An aspartate at the end of a strand stands out on this face of Cas2, the CRISPR-associated endoribonuclease from Treponema. Its negative charge lies beside polar loops, while the rest of the site offers aromatic rings, prolines and a largely hydrophobic tail.

The target sequence is: MIYYIAYDISDTDARTKTAQLLENIGTRIQHSLFSCELVPAHLDDVFDQLSALIDPECDSLHIYPVCHTCVQGIKVLGKPPCPLEIPYFML

The starting design, a 77-residue minibinder, is: SAEEAIYEIKRLRARWRESDRARLRDVALRLARALGATRVRVEPDVIFFDFDRDGERYILMVFTAYPKPIIHVIRNR

Folding the sequences together gives this model.
Amino acid sequence: MIYYIAYDISDTDARTKTAQLLENIGTRIQHSLFSCELVPAHLDDVFDQLSALIDPECDSLHIYPVCHTCVQGIKVLGKPPCPLEIPYFML
Amino acid sequence: SAEEAIYEIKRLRARWRESDRARLRDVALRLARALGATRVRVEPDVIFFDFDRDGERYILMVFTAYPKPIIHVIRNR
């Protein structure tokens, strides 16, 4: 299954480790966005590893399973950005 | 403008119909242009682009694969 994994990590060491982990299992799409083909059990392991690297008070981790029945599988950890003029849509 | 595109996206999502999916893609691309976006990527199920705001860089993600569209933003450090 294809997952998009996006992150906003302030600590440089944690950010580097996150990128290195994701480069081993997927393709970088944008600076902080990866596309990874994983089975769900492997995604759970990846999520656990990434969760240990981030500080939810100042970082964010977003995971999107790409299939039309997969909306319940979206994972968002941390504090999503809220630019005043561009609303954040969780709808 | 970006404000007009955001408003149209909100309207489409509020009264979502499957036939709106192509229109959402068009509006998302107009939003990207209005924001001066870079690295615009159009996939069958999602559109991403980078944009700058107030000295910060963001990734906007428009997921069109789900039964109702999801639009998320994350800071792109």

All structures and binding effects described here are computed predictions, not laboratory measurements. Each mutant is built from and compared with the reference, the best design so far. Mutations are always in the binder, and the residues they contact belong to the target.

What happens with Y66F and H72Y? In a binder loop, Y66 hydrogen-bonds to the target's P65 backbone and rests on its C70, V71 and I74, while strand residue H72 hydrogen-bonds to target Y64 and touches Y88. Predicted binding is much weaker, with no reliable pose. Phenylalanine lacks the hydroxyl and tyrosine is bulkier than histidine, so either hydrogen bond may have suffered.

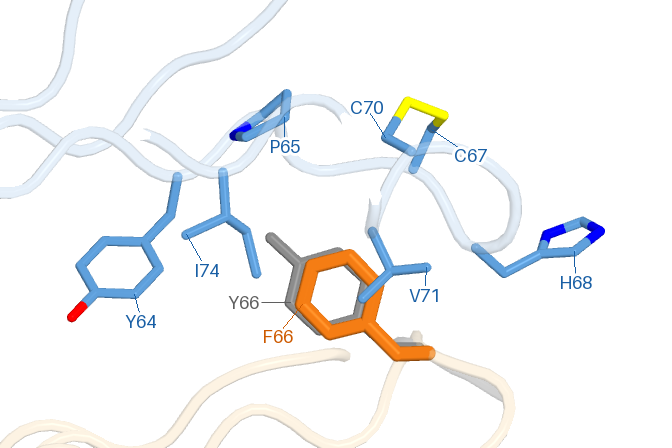
Y66F overlaid on the reference pose near target P65, V71 and I74, with the old side chain gray, the new one orange and target residues blue. Throughout, dashed lines are the polar contacts of just the one model drawn; the text goes by what most predictions agree on, which may be fewer bonds.

How do L35K and I59V fare? Binder L35, in the second helix, has no lasting target contact, and strand residue I59 grazes target Q30, S32 and L33. The pair is predicted to be very damaging, and the model cannot place the binder confidently. The contacts explain little, though lysine could disturb the binder's own packing.

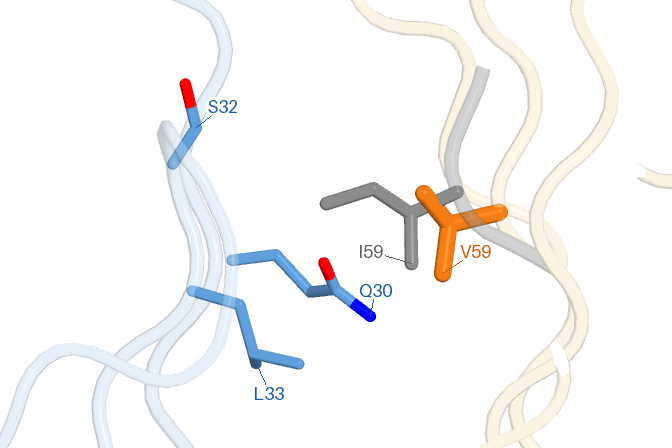
I59V overlaid on the reference pose near target Q30, S32 and L33.

What about R13A, I59L, I71V and N76D? Binder R13, in the first helix, leans on target L91, I59 skims target Q30 and L33, and I71, in the last strand, touches target F89. Near the binder's end, N76 hydrogen-bonds to target S32. The set is predicted to be tolerated, with no real change, and the reference stays. A13 still reaches target L91, L59 settles against Q30 and L33, V71 shifts to I86 and L91, and D76 touches H31 while bonding to the S32 backbone. Similar contacts probably make for a similar result.

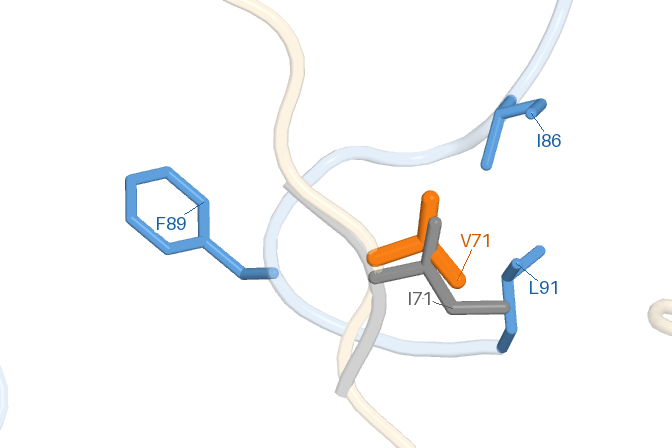
I71V with target I86, F89 and L91.

What if N76D comes with I71M? Binder I71 sits against target F89, and N76 bonds to the side chain and backbone of target S32. Predicted binding is stronger, and this mutant becomes the reference. M71 finds no stable partner, but D76 keeps the bonds to target S32 and adds contact with H31. A carboxylate plausibly suits this loop's hydrogen-bond donors, although N76D also appeared in the previous, neutral set and cannot take sole credit.

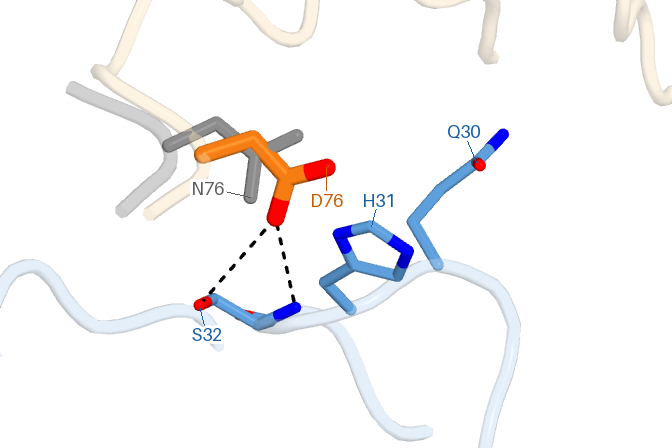
N76D with target Q30, H31 and S32.

What follows from F48W, V73I, R75K and D76N? On the binder's strands, F48 covers target Y4, I29 and L33, V73 forms a backbone hydrogen bond with target C82, and R75 brushes target Y7 and D8. Binder D76 holds the target's H31 and S32. Predicted binding is far weaker, and no dependable pose emerges. The starting design already had N76, so crowding by the larger tryptophan is one possible additional cause.

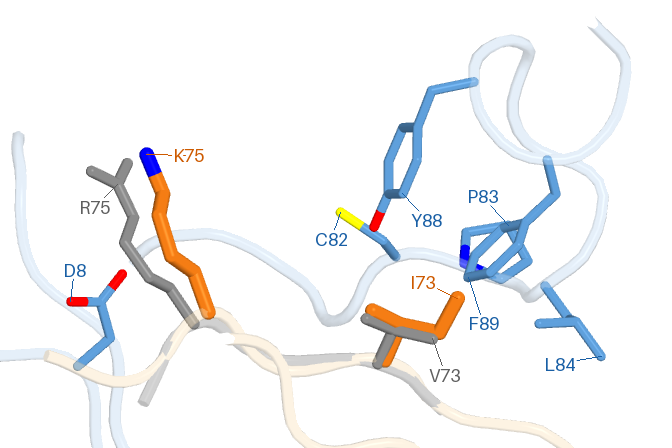
V73I and R75K overlaid on the reference pose near target D8, C82 and P83.

Where do D50S, I59N, D76T and R77I lead? Binder D50 grazes target Q30, I59 lies on Q30 and L33, and D76 bonds to S32. The binder's last residue, R77, forms a salt bridge with target D8 and touches S10 and R15. Together the mutations are predicted to be severely damaging, leaving the placement uncertain. Isoleucine cannot bond to D8 through its side chain, and asparagine is a polar partner for L33, so several causes are plausible.

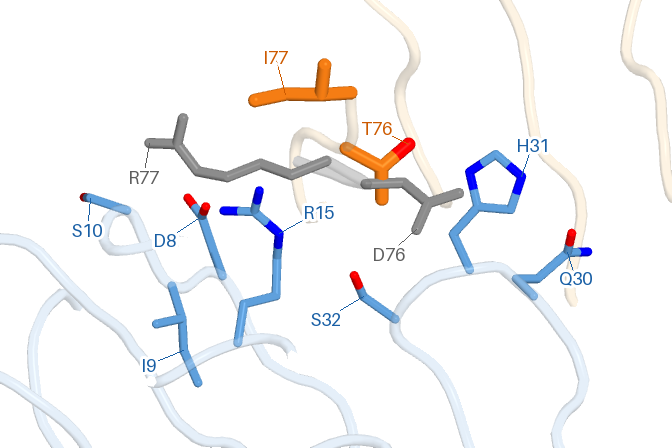
R77I and D76T overlaid on the reference pose near target D8, R15 and S32.

How does the design respond to P67T and R77W? Binder loop residue P67 rests on target H68, and R77 pairs with target D8 while lying near the like charge of R15. Predicted binding is much weaker, without a trustworthy pose. Losing proline may loosen the loop, but the two mutations cannot be separated here.

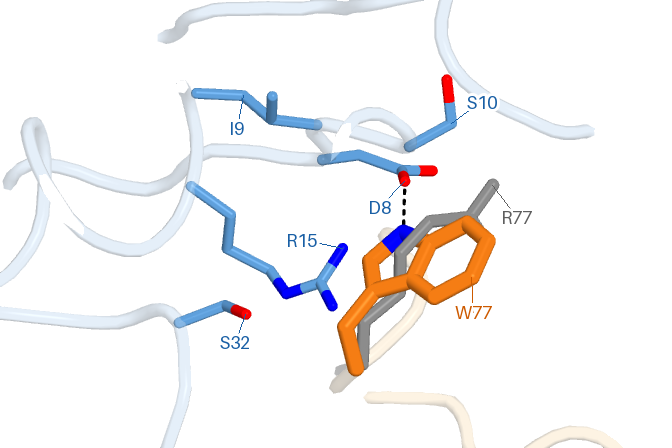
R77W with target D8, S10 and R15.

And R77W with R41Y, D45H and I74S? Besides R77 at target D8, this involves binder R41 on target I29, D45 on V66, and the binder's I74 on target A6 and H62. The combination is predicted to be advantageous and becomes the reference. Y41 and S74 make only glancing contacts, and H45 stays on target V66. W77 hydrogen-bonds to target D8, lies against S10 and R15, and bonds through its backbone to S32. Indole can donate a hydrogen bond without repelling R15, which may help, though the gain belongs to the whole set. In hindsight, P67T looks the likelier problem in the previous mutant.

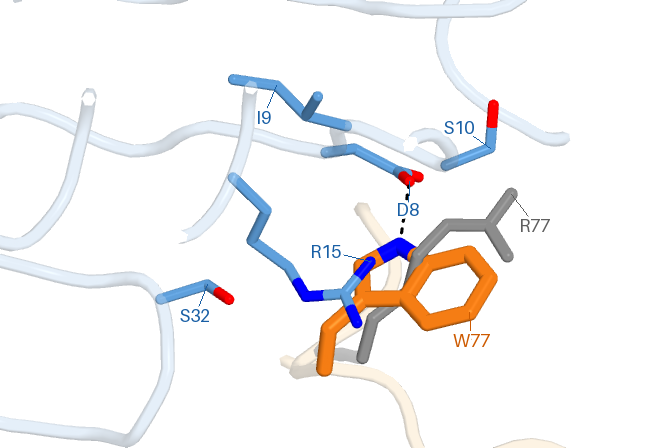
R77W with target D8, S10, R15 and S32.

What do Y58F and M61W do? Both lie on the binder's third strand, Y58 against target P81 and P83, and M61 against target L33. Predicted binding is far weaker. W61 reaches target A6 as well as L33, but F58 loses steady contact, and binder I6, F48 and F63 lose their respective contacts with target L84, Q30 and Y4. The bulky indole may prop the surfaces apart, or the missing hydroxyl may matter.

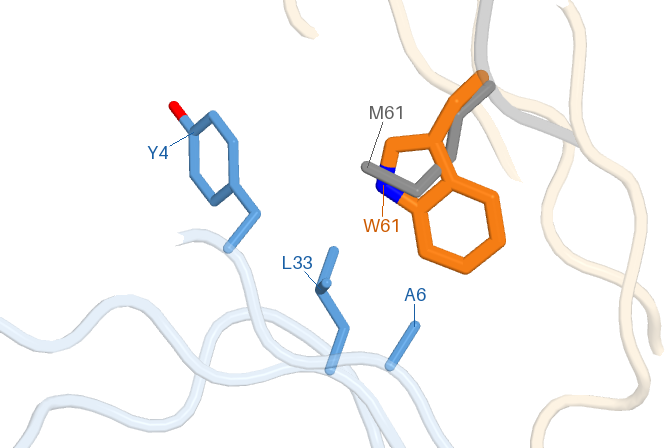
M61W with target Y4, A6 and L33.

What is the effect of Y66R and K68S? Binder Y66 bonds to the target's P65 backbone and covers its V71 and I74, while binder K68, in the same loop, just reaches target L91. The model predicts heavy damage and gives no convincing pose. Arginine probably suits this hydrophobic patch poorly, and both mutants lacking Y66 are consistent with a need for its ring and hydroxyl.

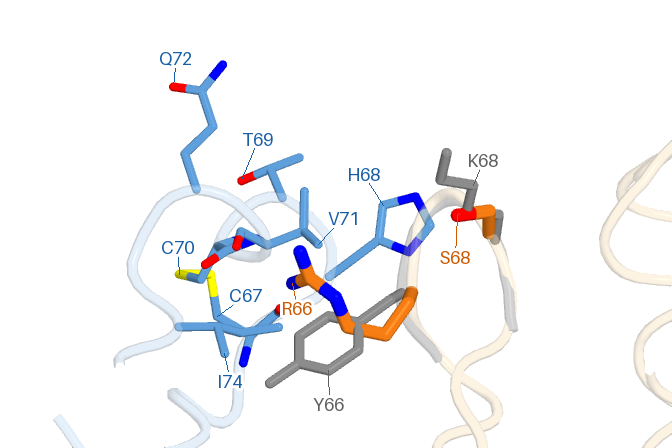
Y66R and K68S overlaid on the reference pose near target H68, V71 and I74.

How about I6M and K68Y? Binder I6, in the first helix, meets target L84 and I86, and K68 has only its slight contact with target L91. With these, predicted binding is stronger, and both enter the reference. M6 keeps the same partners, while Y68 and nearby binder I70 now lie against target V71. Replacing a charge with a ring may extend the hydrophobic cover there, though methionine could also contribute.

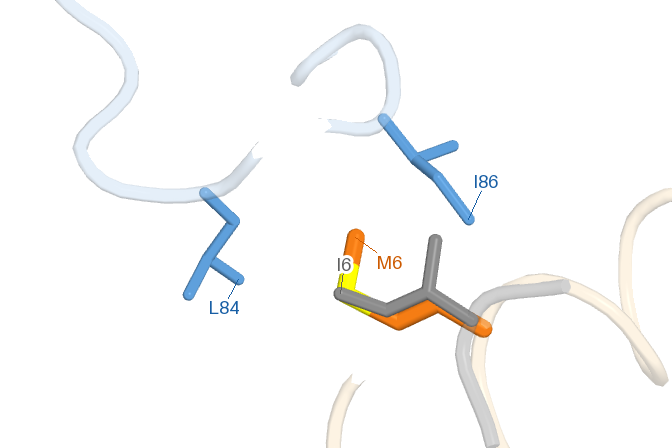
I6M with target L84 and I86.

What comes of R13A and W77R? Binder R13 touches target L91 and bonds to its backbone, and W77 bonds to target D8 while spanning I9, S10 and R15. Much weaker binding is predicted. A13 retains the touch but not the bond. R77 regains the salt bridge to target D8 and bonds to I9 and S10, yet again sits near positive R15. Since R13A was tolerated in an earlier set, losing tryptophan is the stronger suspect, although R13 had no such bond to lose then.

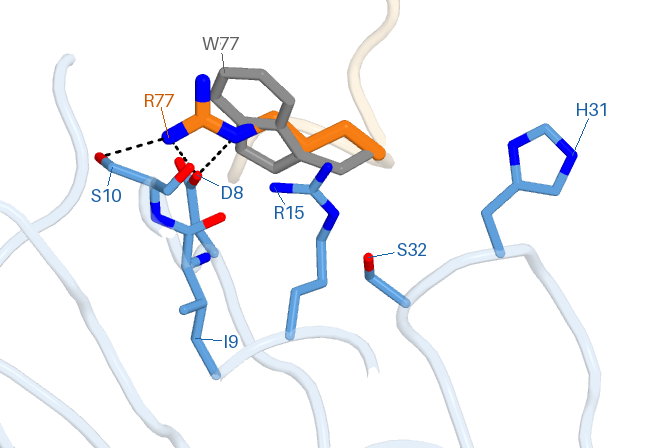
W77R with target D8, I9, S10 and R15.

What happens when the last strand takes I70H, M71A, V73A and R75Y? Binder I70 contacts target V71, M90 and L91, M71 skims target F89, V73 meets target P83 and Y88, and R75 now forms a salt bridge with target D8. These are predicted to be highly damaging, and no clear pose remains. The strand likely gives up both hydrophobic packing and a charge pair.

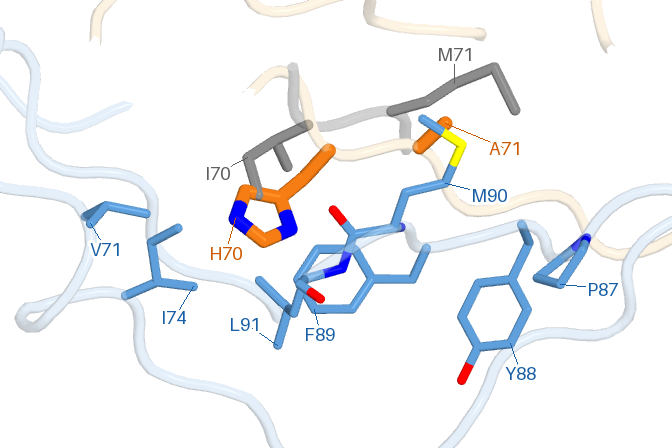
I70H and M71A overlaid on the reference pose near target V71, F89, M90 and L91.

How do R53I and W77T turn out? Binder R53, on the second strand, rests on target P83, and W77 covers the target's D8, I9, S10 and R15. Predicted binding is far weaker, with the binder's position unresolved. Threonine is probably too small to span that surface, though R53I may share the blame.

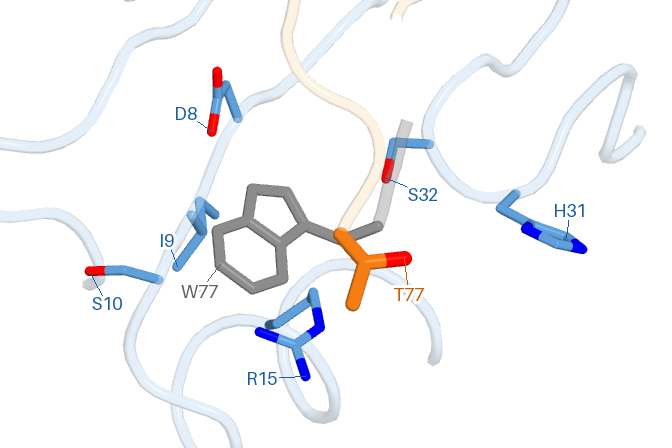
W77T overlaid on the reference pose near target D8, S10 and R15.

What about Y58R and L60I? Binder Y58 lies on target P83, and its strand neighbor L60 hardly reaches target L84. The pair is predicted to be very damaging and yields no reliable pose. Aromatic rings pack well against proline, but phenylalanine also appeared here in a much poorer mutant, so a ring alone may not suffice.

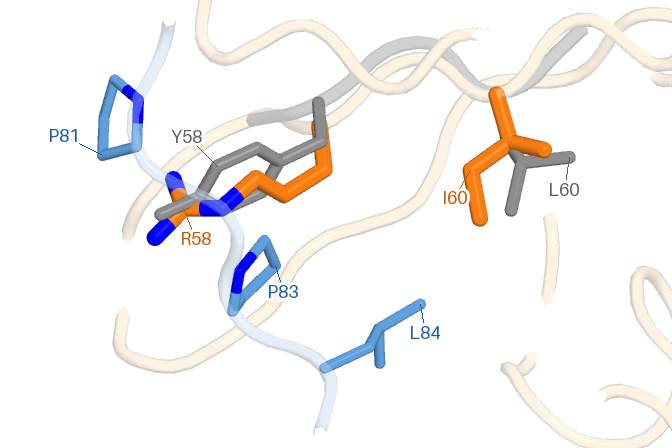
Y58R and L60I overlaid on the reference pose near target P81, P83 and L84.

Where do D50P and M71L leave the design? Binder D50 skims target Q30, and M71 lightly touches target Y88, F89 and M90. Predicted binding is essentially unchanged, so neither is kept. P50 closes on target Q30 and L71 on F89, and binder R57 gains a hydrogen bond to Q30. Meanwhile binder R13 loses its bond to target L91 and I59 leaves L33, so gains and losses may cancel.

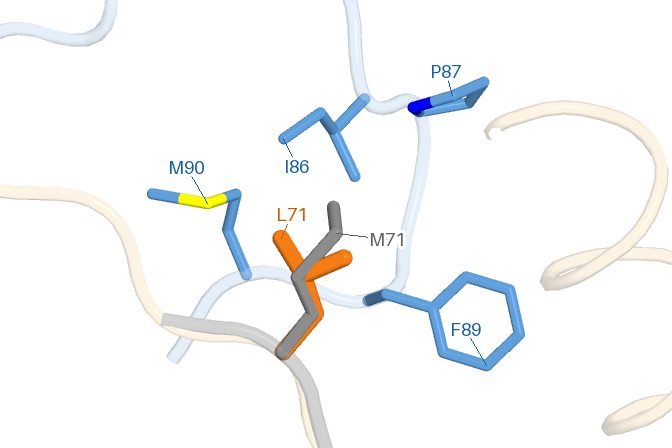
M71L with target I86, F89 and M90.

What results from I9V, I59M, L60V and I70M? Binder I9, in the first helix, has no regular target contact, and L60 grazes target L84. Binder I59 sits on target Q30 and L33, and I70 on target V71, M90 and L91. Predicted binding is much weaker, and the pose is uncertain. All the replacements are hydrophobic, which suggests that shape matters, at the interface or within the binder.

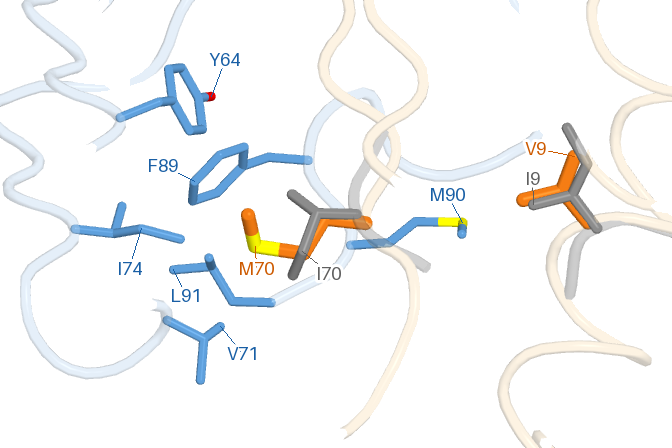
I70M and I9V overlaid on the reference pose near target V71, M90 and L91.

How do I59T and D76N fare? Binder I59 contacts target Q30 and L33, and D76 bonds to the backbone of target H31 and S32. Severe damage is predicted, with no confident placement. Threonine offers L33 less hydrophobic surface, and asparagine removes a charge that probably suits the backbone amides.

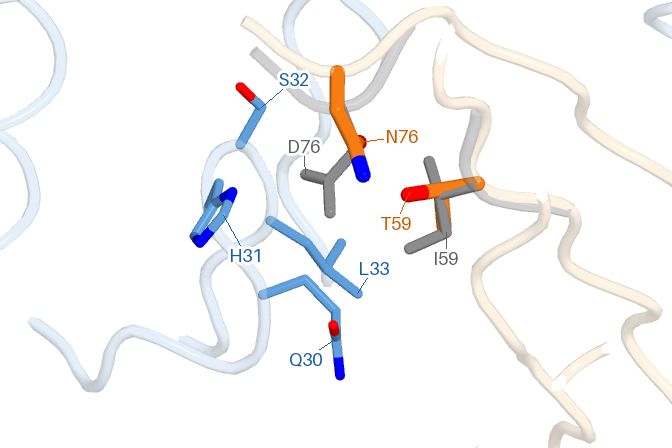
D76N and I59T overlaid on the reference pose near target Q30, H31, S32 and L33.

What do R21Q and D76Y bring? Binder R21, in the second helix, only brushes target H68, while D76 engages the backbone of target H31 and S32. Predicted binding is far weaker, and the model finds no dependable pose. Given how little R21 touches, a large ring replacing a compact hydrogen-bond acceptor seems the likelier cause.

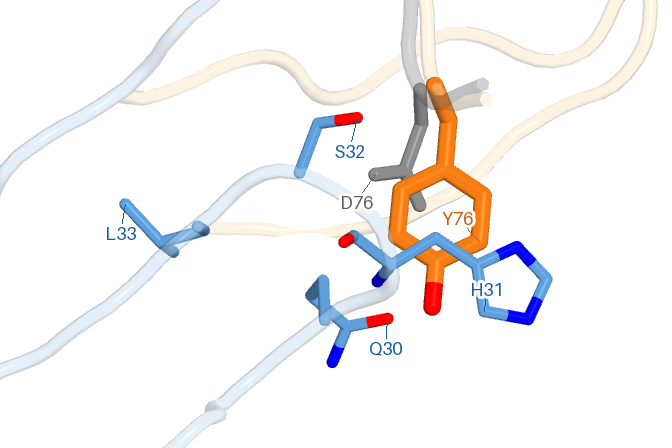
D76Y overlaid on the reference pose near target H31 and S32.

The best design overall is the reference established by I6M and K68Y, which also carries R41Y, D45H, I71M, I74S, N76D and R77W. Its modelled interface is confident, and its predicted binding is much stronger than that of the starting design.

Its sequence is: SAEEAMYEIKRLRARWRESDRARLRDVALRLARALGATRVYVEPHVIFFDFDRDGERYILMVFTAYPYPIMHVSRDW

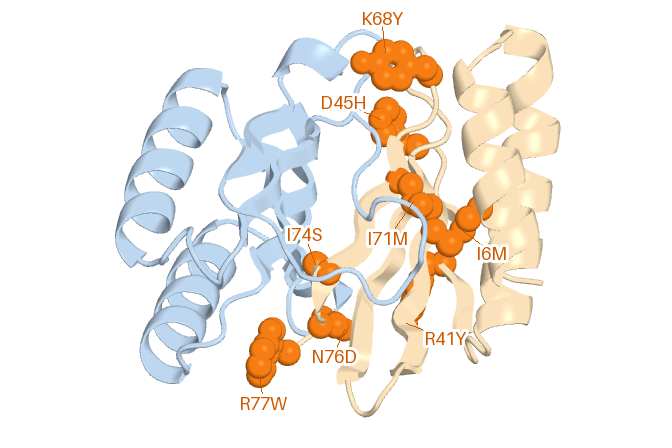
The final complex, with the target pale blue, the binder pale orange and side chains that differ from the start as orange spheres.

At the polar end of this target, the predictions favor binder R75 paired with target D8, a compact aspartate at 76 facing the target's H31 and S32 backbone, and tryptophan at 77, bonding to D8 without bringing a positive charge to target R15. Elsewhere they favor well-fitted hydrophobic and aromatic side chains: binder F48, I59 and M61 around target L33; Y66, P67, Y68 and I70 around target V71; H72 bonded to target Y64; and M6, Y58 and V73 along the target's tail. Binder position 71 appears to accept several aliphatic residues.

The predictions discourage extra bulk at binder 48 and 61, polar residues at 59, small residues at 77, and replacing Y58, Y66, P67 or D76. Every mutant changed several positions at once, so these preferences remain inferences about computed binding.